Engineer: The target is a bAvd-like domain-containing protein from Desulfobacterales, possibly just one domain of it: MAKYEHLPIYKKAFELNVYFETIVRGFSRYHKYSLGTELRTSARDAVQLIIRANNTRDKNPILLELREHLEKIKLTIRLCKEVKAFNNFNSFQVAFNLVSDISRQNEGWLKSLRLKKQ

The starting binder is a nanobody, numbered sequentially along its chain: QVQLQESGGGLVQAGGSLRLSCAASGRTSSIAIMGWFRQAPGKEREFVAAIFLSLGSENYADSVKGRFTISRDNAKNTVYLQMNSLKPEDTAVYYCAALGDESKDGVFDYWGQGTQVTVSS

Co-folded model of the target and the binder:
């Protein structure tokens, strides 16, 4: 098992990917290949940023990039709710909770890096 | 194709504890996520906790973090919700729910009948 696979933030981001693959299957064709593709692709990118941060000595720029990326994912989730791409409000609730938790963990990681520099 | 059965609800005083169980039967190998939602009278159903069966990640609504713990028994296809430090605001019907990998709408397709939890002050 790779070192990053033990990171709590990696586990949650990987499970976000699994979740989006599952719920996007239920999007209408109109949304599946637009907003759905955006969700799936951005979730992939989030995992890749986490892996890159783990493998890089200077993690701060990468985690700042991840912060911006997670905000984009939250926006896309809210848009999916507004245009009813999610077939159920409960699916939106779970999606938003997952991304918010990843964001909180990313902020914690950034804070720990700042404290170590001081 | 999946049936869910909750148990363990009841009446408890504030500060007390309850443990809910949700047993899954049928085609349980297709379940990707199991979790709990709750609904108080006159309110919308809300997310409580979920466990992802792939990596075992646990996810909690902010209102229950630190008080509730979700767990699973792999051998029995059963998920538990340990509810500690209960508050009157936790009073609701609690529903077990599951998301399957064959879900045609990408939603939690499987729901239990619900179990009442009442927390007296």
């Amino acid at each position: 098992m790779a070192k990053y696979e033990h990171l709590p933030i990696y586990k949650k981001a990987f499970e976000l990917n699994v979740y989006f693959e599952t719920i996007v299957r239920g999007f209408s064709r109109y949304h599946k290949y637009s907003l759905g593709t955006e969700l799936r692709t951005s979730a992939r990118d989030a995992v890749q940023l986490i892996i890159r941060a783990n493998n890089t000595r200077d993690k701060n720029p990468i985690l700042l990039e991840l912060r911006e990326h997670l905000e984009k994912i939250k926006l896309t989730i809210r848009l999916c709710k507004e245009v009813k791409a999610f077939n159920n409000f409960n699916s939106f609730q779970v999606a938003f909770n997952l991304v918010s938790d990843i964001s909180r963990q990313n902020e914690g990681w950034l804070k720990s890096l700042r404290l170590k520099k001081q | 194709q999946v049936q869910l059965q909750e148990s363990g609800g009841g009446l408890v005083q504030a500060g007390g504890s309850l443990r809910l169980s949700c047993a899954a039967s049928g085609r349980t190998s297709s379940i990707a996520i199991m979790g709990w939602f709750r609904q108080a009278p006159g309110k919308e159903r809300e997310f409580v906790a979920a466990i992802f069966l792939s990596l075992g990640s646990e996810n909690y609504a902010d209102s229950v973090k630190g008080r509730f713990t979700i767990s699973r028994d792999n051998a029995k296809n059963t998920v538990y919700l340990q509810m500690n430090s209960l508050k009157p605001e936790d009073t609701a019907v609690y529903y077990c729910a599951a998301l399957g990998d064959e879900s045609k709408d990408g939603v939690f397709d499987y729901w239990g009948q619900g179990t009442q939890v009442t927390v007296s002050s």

How does it sit?

Analyst: Every structure and outcome here is computed, not measured. The nanobody lies across a mostly helical face. CDR2 gathers around target Lys12 and Glu15, while CDR3 reaches target Thr22, Arg25 and the loop containing Asn87. Framework residues cover target Asn90, Gln93, Val94 and Asn97. Any mutation that improves on the baseline, the best design so far, is carried forward.

Engineer: The first trial pairs Leu55→Arg in CDR2 with Asp101→Pro in CDR3. Leu55 packs against target Lys11, Phe14 and Glu15, and binder Asp101 has a backbone hydrogen bond to target Arg25. Improvement or regression?

Analyst: A predicted regression. Proline keeps the Arg25 bond, but arginine touches only Phe14. Binder Ser54 and Gly56 lose their bonds to Glu15, and binder Asp105 its bond to Asn87. A loosened CDR2 may be responsible.

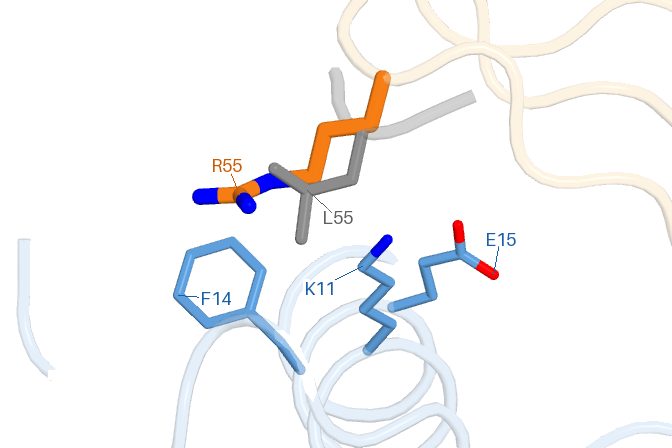
Leu55→Arg beside Lys11, Phe14 and Glu15, with the old side chain gray, the new one orange and target residues blue. In every panel, a dashed line is a polar contact in that particular model; the description keeps to bonds found in a majority of the models.

Engineer: Next are Ser57→Arg and Glu102→Trp. Ser57 bonds to target Glu15 through both backbone and side chain, while Glu102 grazes target Arg25. What happens to affinity?

Analyst: Predicted affinity falls sharply, and no reliable pose emerges. Arginine may be too long for the space beside the target helix, though tryptophan could also interfere.

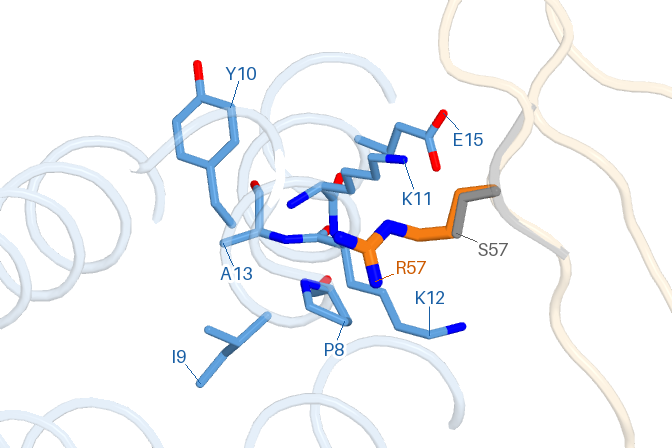
Ser57→Arg overlaid on the earlier pose, near target Lys11, Lys12 and Glu15.

Engineer: Take binder Asp101→Asn alone, at that backbone bond to target Arg25. Upgrade or downgrade?

Analyst: A sideways move in the predictions. The bond survives, suggesting it needs no negative charge. Binder Asp105 trades target Asn87 for Thr22 and Gly26, among other CDR3 shifts.

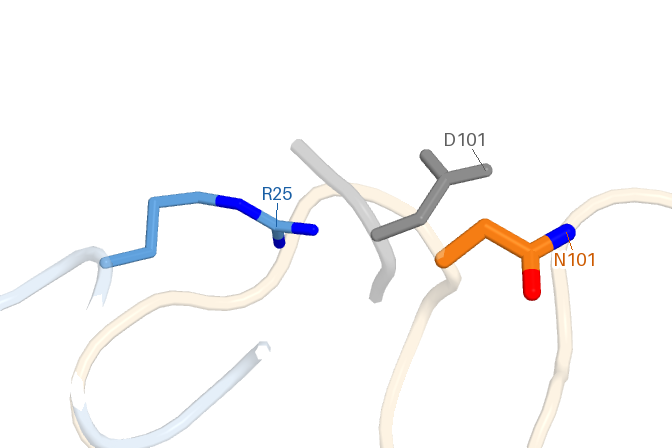
Binder Asp101→Asn beside target Arg25.

Engineer: Ser57→Asn changes the serine bonded to target Glu15, and Val107→Thr changes a valine resting against target Asn88. Is this a stronger binder?

Analyst: No, it is predicted to be far weaker, without a dependable pose. Even asparagine may crowd position 57, but threonine's share is unknown.

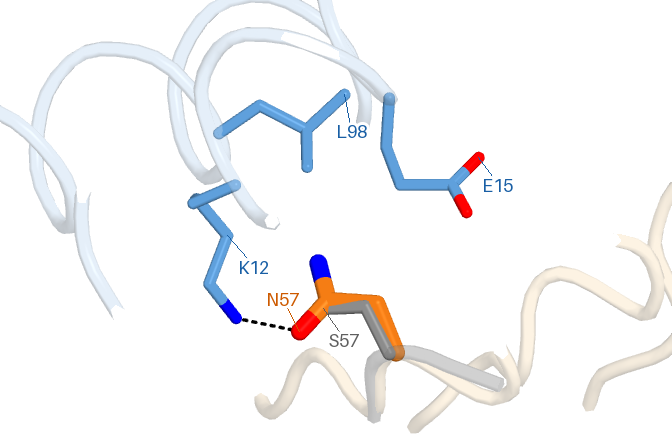
Ser57→Asn near target Lys12, Glu15 and Leu98.

Engineer: Does Leu55→Glu with Lys104→Tyr undermine the baseline? Leu55 lies against target Lys11, Phe14 and Glu15, and Lys104 only brushes target Arg25 and Gly26.

Analyst: Yes, severely, according to the model, which cannot place the binder with confidence. Glutamate plausibly sacrifices hydrophobic contact and repels Glu15.

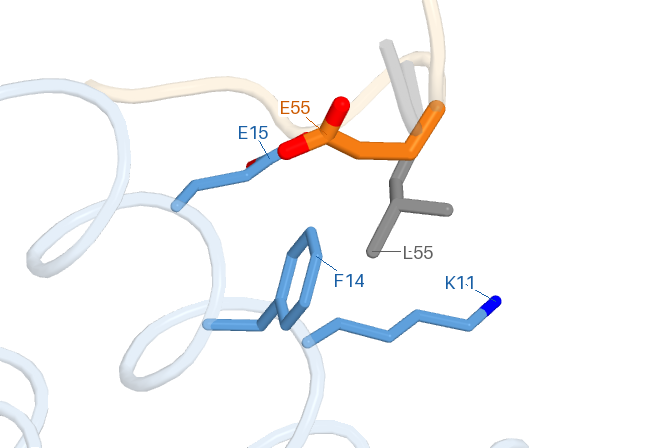
Leu55→Glu overlaid on the earlier pose, beside target Lys11, Phe14 and Glu15.

Engineer: Ser54→His replaces a serine that hydrogen-bonds to target Glu15. Does binding improve or regress?

Analyst: Neither; it is expected to perform on par. Histidine makes no lasting contact, and binder Gly56 also lets go of Glu15, so these particular bonds seem dispensable.

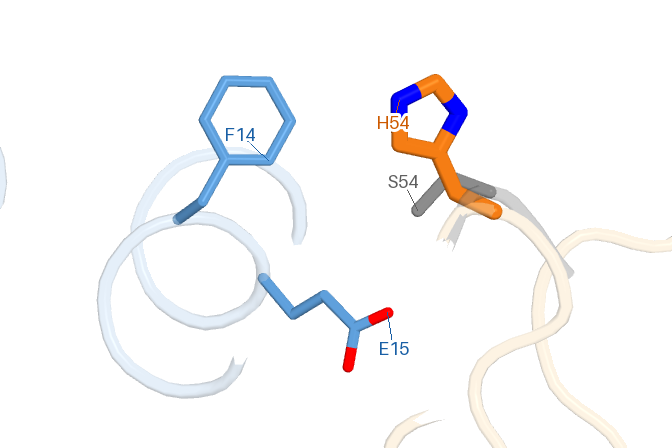
Ser54→His near target Phe14 and Glu15.

Engineer: Consider Gly56→Glu and Phe108→Tyr. The glycine's backbone bonds to target Glu15, and the phenylalanine sits against target Val94. How does affinity respond?

Analyst: Computed affinity drops steeply, with no convincing pose. An acid near Glu15 or a hydroxyl beside hydrophobic Val94 could each be costly.

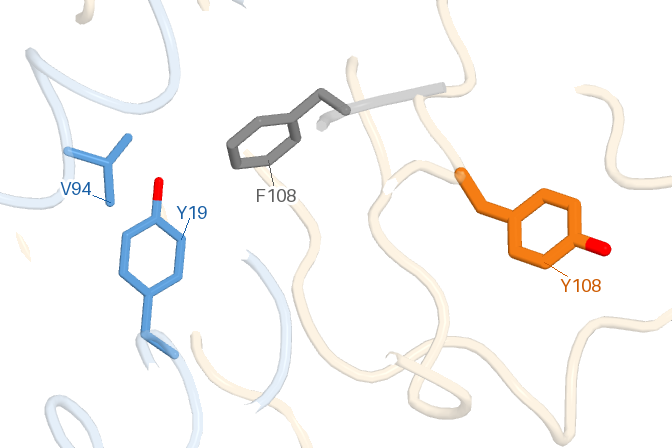
Phe108→Tyr overlaid on the earlier pose, near target Tyr19 and Val94.

Engineer: In CDR1, Ile33→Leu changes a residue packed against target Tyr19. Is that an upgrade or a downgrade?

Analyst: A predicted upgrade, and it becomes the baseline. Leucine also meets Tyr19, so the contacts don't explain the gain. Branching farther from the backbone may simply fit better.

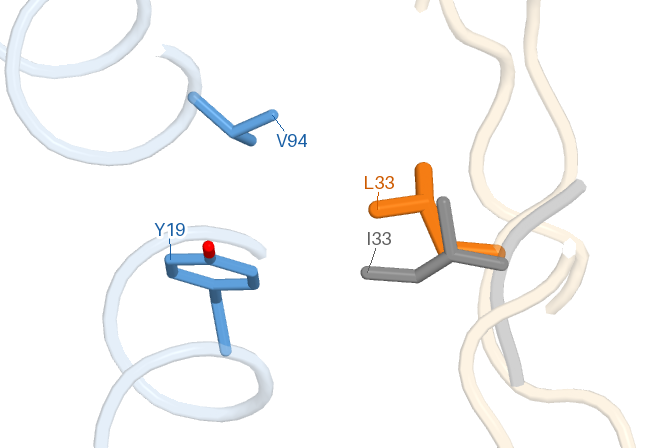
Ile33→Leu near target Tyr19 and Val94.

Engineer: Now Phe52→Asp with Gly100→Asn. Phe52 nestles among target Glu15, Tyr19 and Leu98, while Gly100 skims target Thr22. Is binding stronger?

Analyst: No, the prediction is much weaker binding and no trustworthy pose. Aspartate probably leaves a hydrophobic patch uncovered while putting like charge beside Glu15, although Asn100 may contribute.

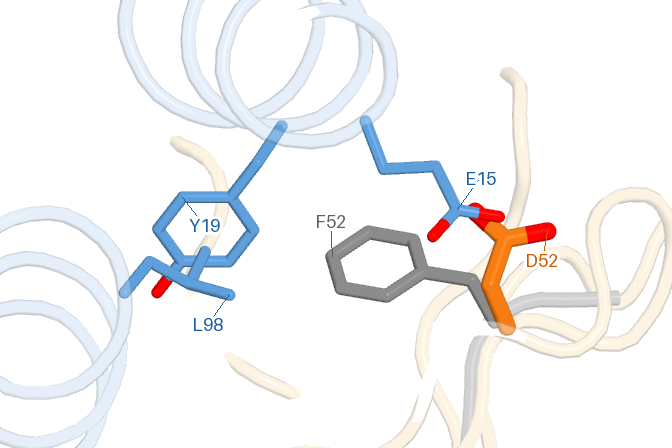
Phe52→Asp overlaid on the earlier pose, among target Glu15, Tyr19 and Leu98.

Engineer: Asn59 hydrogen-bonds to target Lys12 and touches Leu98, and Ser103 scarcely reaches target Arg25. Do Asn59→Tyr and Ser103→Gly undermine what works?

Analyst: Yes, modelled binding is weaker. Tyrosine contacts Lys12 and Leu98 but lacks the hydrogen bond. Glycine gains a backbone bond to Arg25, while binder Asp105 loses Asn87. The lost bonds may outweigh the new one.

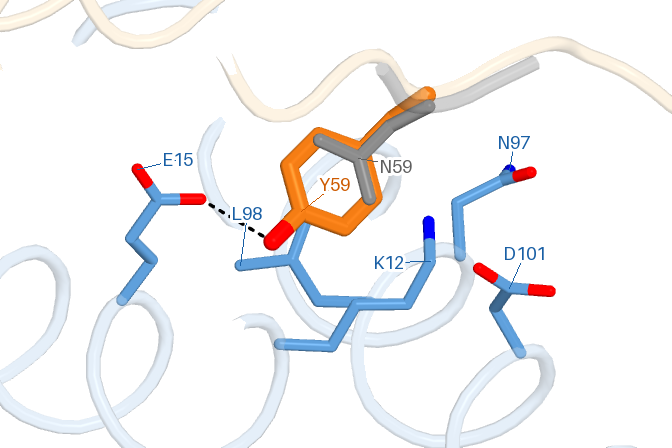
Asn59→Tyr near target Lys12, Asn97 and Leu98.

Engineer: Glu102→Asp comes with Gly106→Ala. Glu102 grazes target Arg25, and Gly106 sits loosely by target Thr22, Ile23, Gly26 and Ser91. Improvement or regression?

Analyst: A predicted improvement, so both carry forward. Asp102 remains peripheral, but alanine packs against Ile23, Gly26 and Phe27, and its backbone bonds to Ser91. Binder Arg45 gains a backbone bond to target Asn90. The methyl group probably fills a small hollow, though its effect isn't isolated.

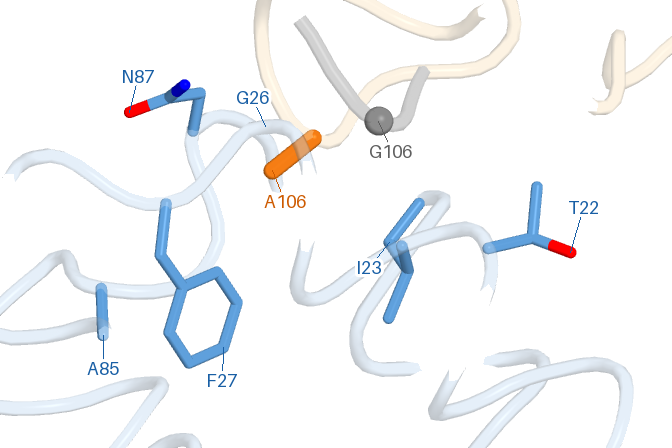
Gly106→Ala among target Ile23, Gly26, Phe27 and Asn87.

Engineer: What do Leu99→His and Asp105→Gly do to affinity? Leu99 covers target Tyr19, Thr22 and Ile23, and Asp105 has its backbone bond to target Asn87.

Analyst: They lower predicted affinity greatly, leaving the pose uncertain. Polar histidine may suit that largely hydrophobic surface poorly, and glycine could slacken the loop.

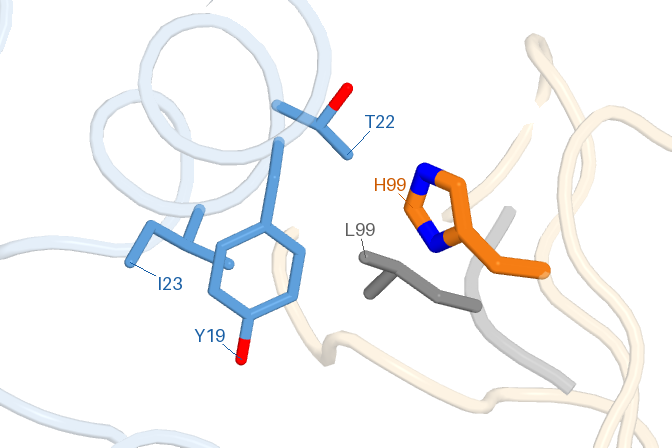
Leu99→His beside target Tyr19, Thr22 and Ile23.

Engineer: Then Asp105→Ser and Val107→Gly. Asp105 bonds to target Asn87, and Val107 now leans on Asn87 and Asn88. Upgrade or downgrade?

Analyst: An upgrade in the model, and both join the baseline. The new residues touch the target only lightly. Binder Leu99 and Ala106 leave target Ile23, and binder Lys65 loses a salt bridge to target Asp101, while binder Arg45 adds a hydrogen bond to Asn90. Smaller residues may let CDR3 settle, but the contacts hardly explain the gain.

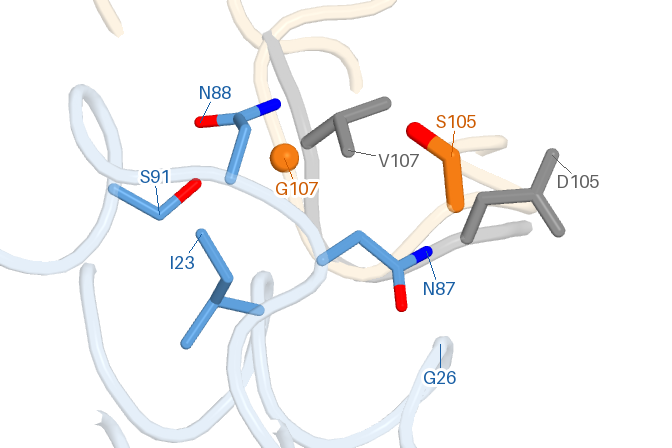
Val107→Gly and Asp105→Ser near target Gly26, Asn87, Asn88 and Ser91.

Engineer: Leu33→Ile restores the original residue against target Tyr19. Is it stronger in this setting?

Analyst: No, it is predicted to be weaker, though it still touches Tyr19. Leucine comes out ahead in both backgrounds, pointing to a shape preference.

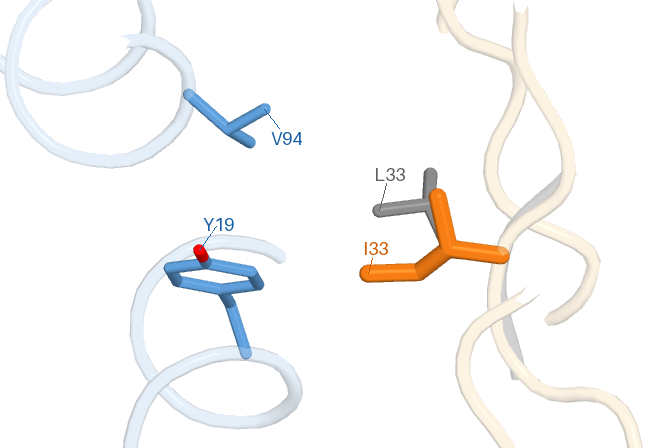
Leu33→Ile near target Tyr19 and Val94.

Engineer: Binder Asp101→Gln is paired with Ala106→Gln. Asp101 has its backbone bond to target Arg25; Ala106 contacts target Phe27 and Asn87 and bonds to Ser91. Does this undercut the baseline?

Analyst: Yes, predicted binding suffers. Gln106 packs more widely and bonds to the backbones of target Gly26, Ala85 and Asn87. But Gln101 loses the Arg25 bond, binder Arg45 loses its bonds to Asn90, and binder Phe37 leaves Val94. The larger residue at 106 may gain local contacts while levering the framework away.

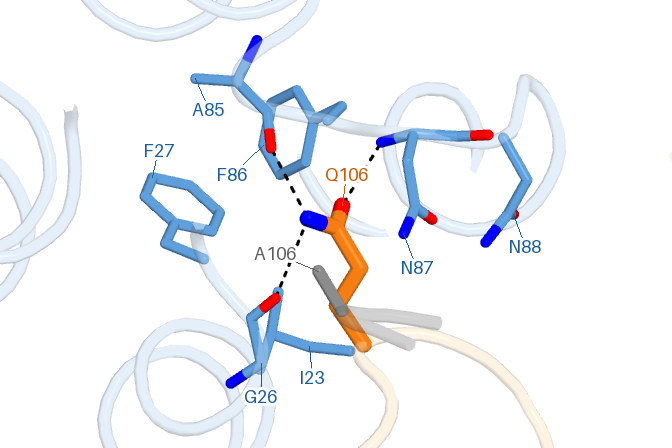
Ala106→Gln among target Gly26, Phe27, Ala85, Phe86 and Asn87.

Engineer: Ser57→Gly goes with Phe108→Leu. Ser57 touches target Lys12 and bonds to Glu15, and Phe108 rests on target Val94. Better or worse?

Analyst: Predicted binding is better, and both are kept. Glycine retains the backbone bond to Glu15. Leucine packs against target Asn90, with backbone bonds to Asn87 and Ser91. Binder Arg45 and Trp111 also close on Asn90, and Leu99 regains Ile23. Binder Leu33 loses Tyr19, Ser54 its Glu15 bond and Leu55 its Lys11 contact. Less bulk may allow closer seating around Asn90, but neither mutation earns sole credit.

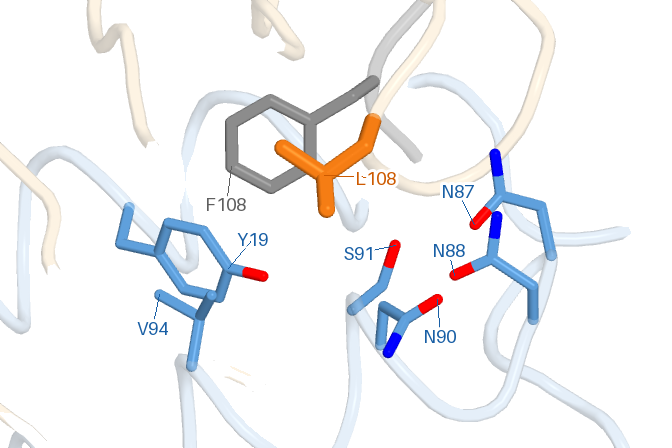
Phe108→Leu near target Asn87, Asn90, Ser91 and Val94.

Engineer: Phe52→Arg and Leu108→Glu alter the ring among target Glu15, Tyr19 and Leu98, and the leucine against target Asn90. Where does affinity go?

Analyst: Far down in the prediction, with no credible pose. Arginine could in principle pair with Glu15, but burying charges in place of two hydrophobic side chains is probably too costly.

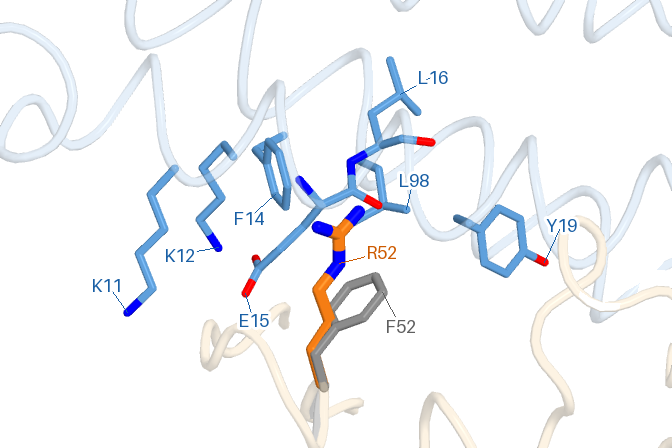
Phe52→Arg overlaid on the earlier pose, near target Glu15, Tyr19 and Leu98.

Engineer: Leu55→His replaces the leucine against target Phe14 and Glu15. Upgrade or downgrade?

Analyst: A large predicted downgrade. Histidine hydrogen-bonds to Glu15 but abandons Phe14, and binder Arg45 shifts from target Asn90 to Gln93. Taken with the arginine and glutamate variants, this suggests that leucine's nonpolar fit helps position the whole binder.

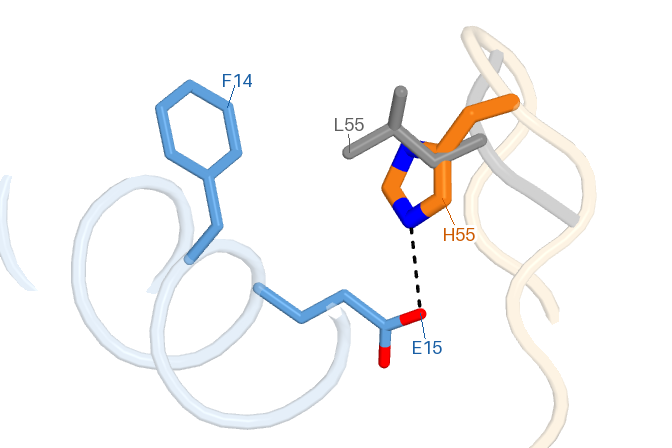
Leu55→His beside target Phe14 and Glu15.

Engineer: Which design is best overall?

Analyst: The one carrying Ile33→Leu, Ser57→Gly, Glu102→Asp, Asp105→Ser, Gly106→Ala, Val107→Gly and Phe108→Leu. It is predicted to bind far better than the start, with a confidently modelled interface: QVQLQESGGGLVQAGGSLRLSCAASGRTSSIALMGWFRQAPGKEREFVAAIFLSLGGENYADSVKGRFTISRDNAKNTVYLQMNSLKPEDTAVYYCAALGDDSKSAGLDYWGQGTQVTVSS

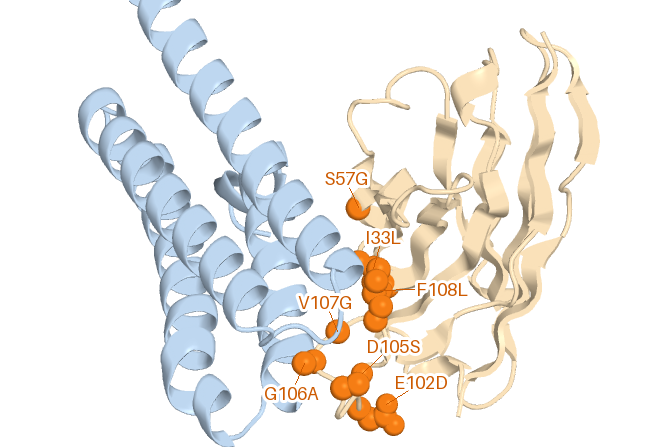
The final complex, with the target pale blue, the binder pale orange and side chains that differ from the start as orange spheres.

Engineer: What does this target want from a binder?

Analyst: The predictions favor hydrophobic side chains along its helices: binder Phe52 against target Tyr19 and Leu98, Leu55 against Phe14, and Leu99 against Tyr19, Thr22 and Ile23. They prefer leucine to isoleucine at binder position 33, a small residue at 57, and Asn59 bonded to target Lys12.

In CDR3 they favor compact Ser105, Ala106 and Gly107 followed by Leu108, with backbone bonds to target Asn87 and Ser91. The framework matters too, with binder Phe37, Arg45 and Trp111 around target Asn90, and Phe47 over Gln93, Val94 and Asn97.

They argue against charged or polar replacements at binder positions 52, 55, 99 and 108, and against bulk at 57 or 106, though most of that evidence comes from paired mutations. Extra hydrogen bonds appear not to pay when the framework loses its hold on target Asn90.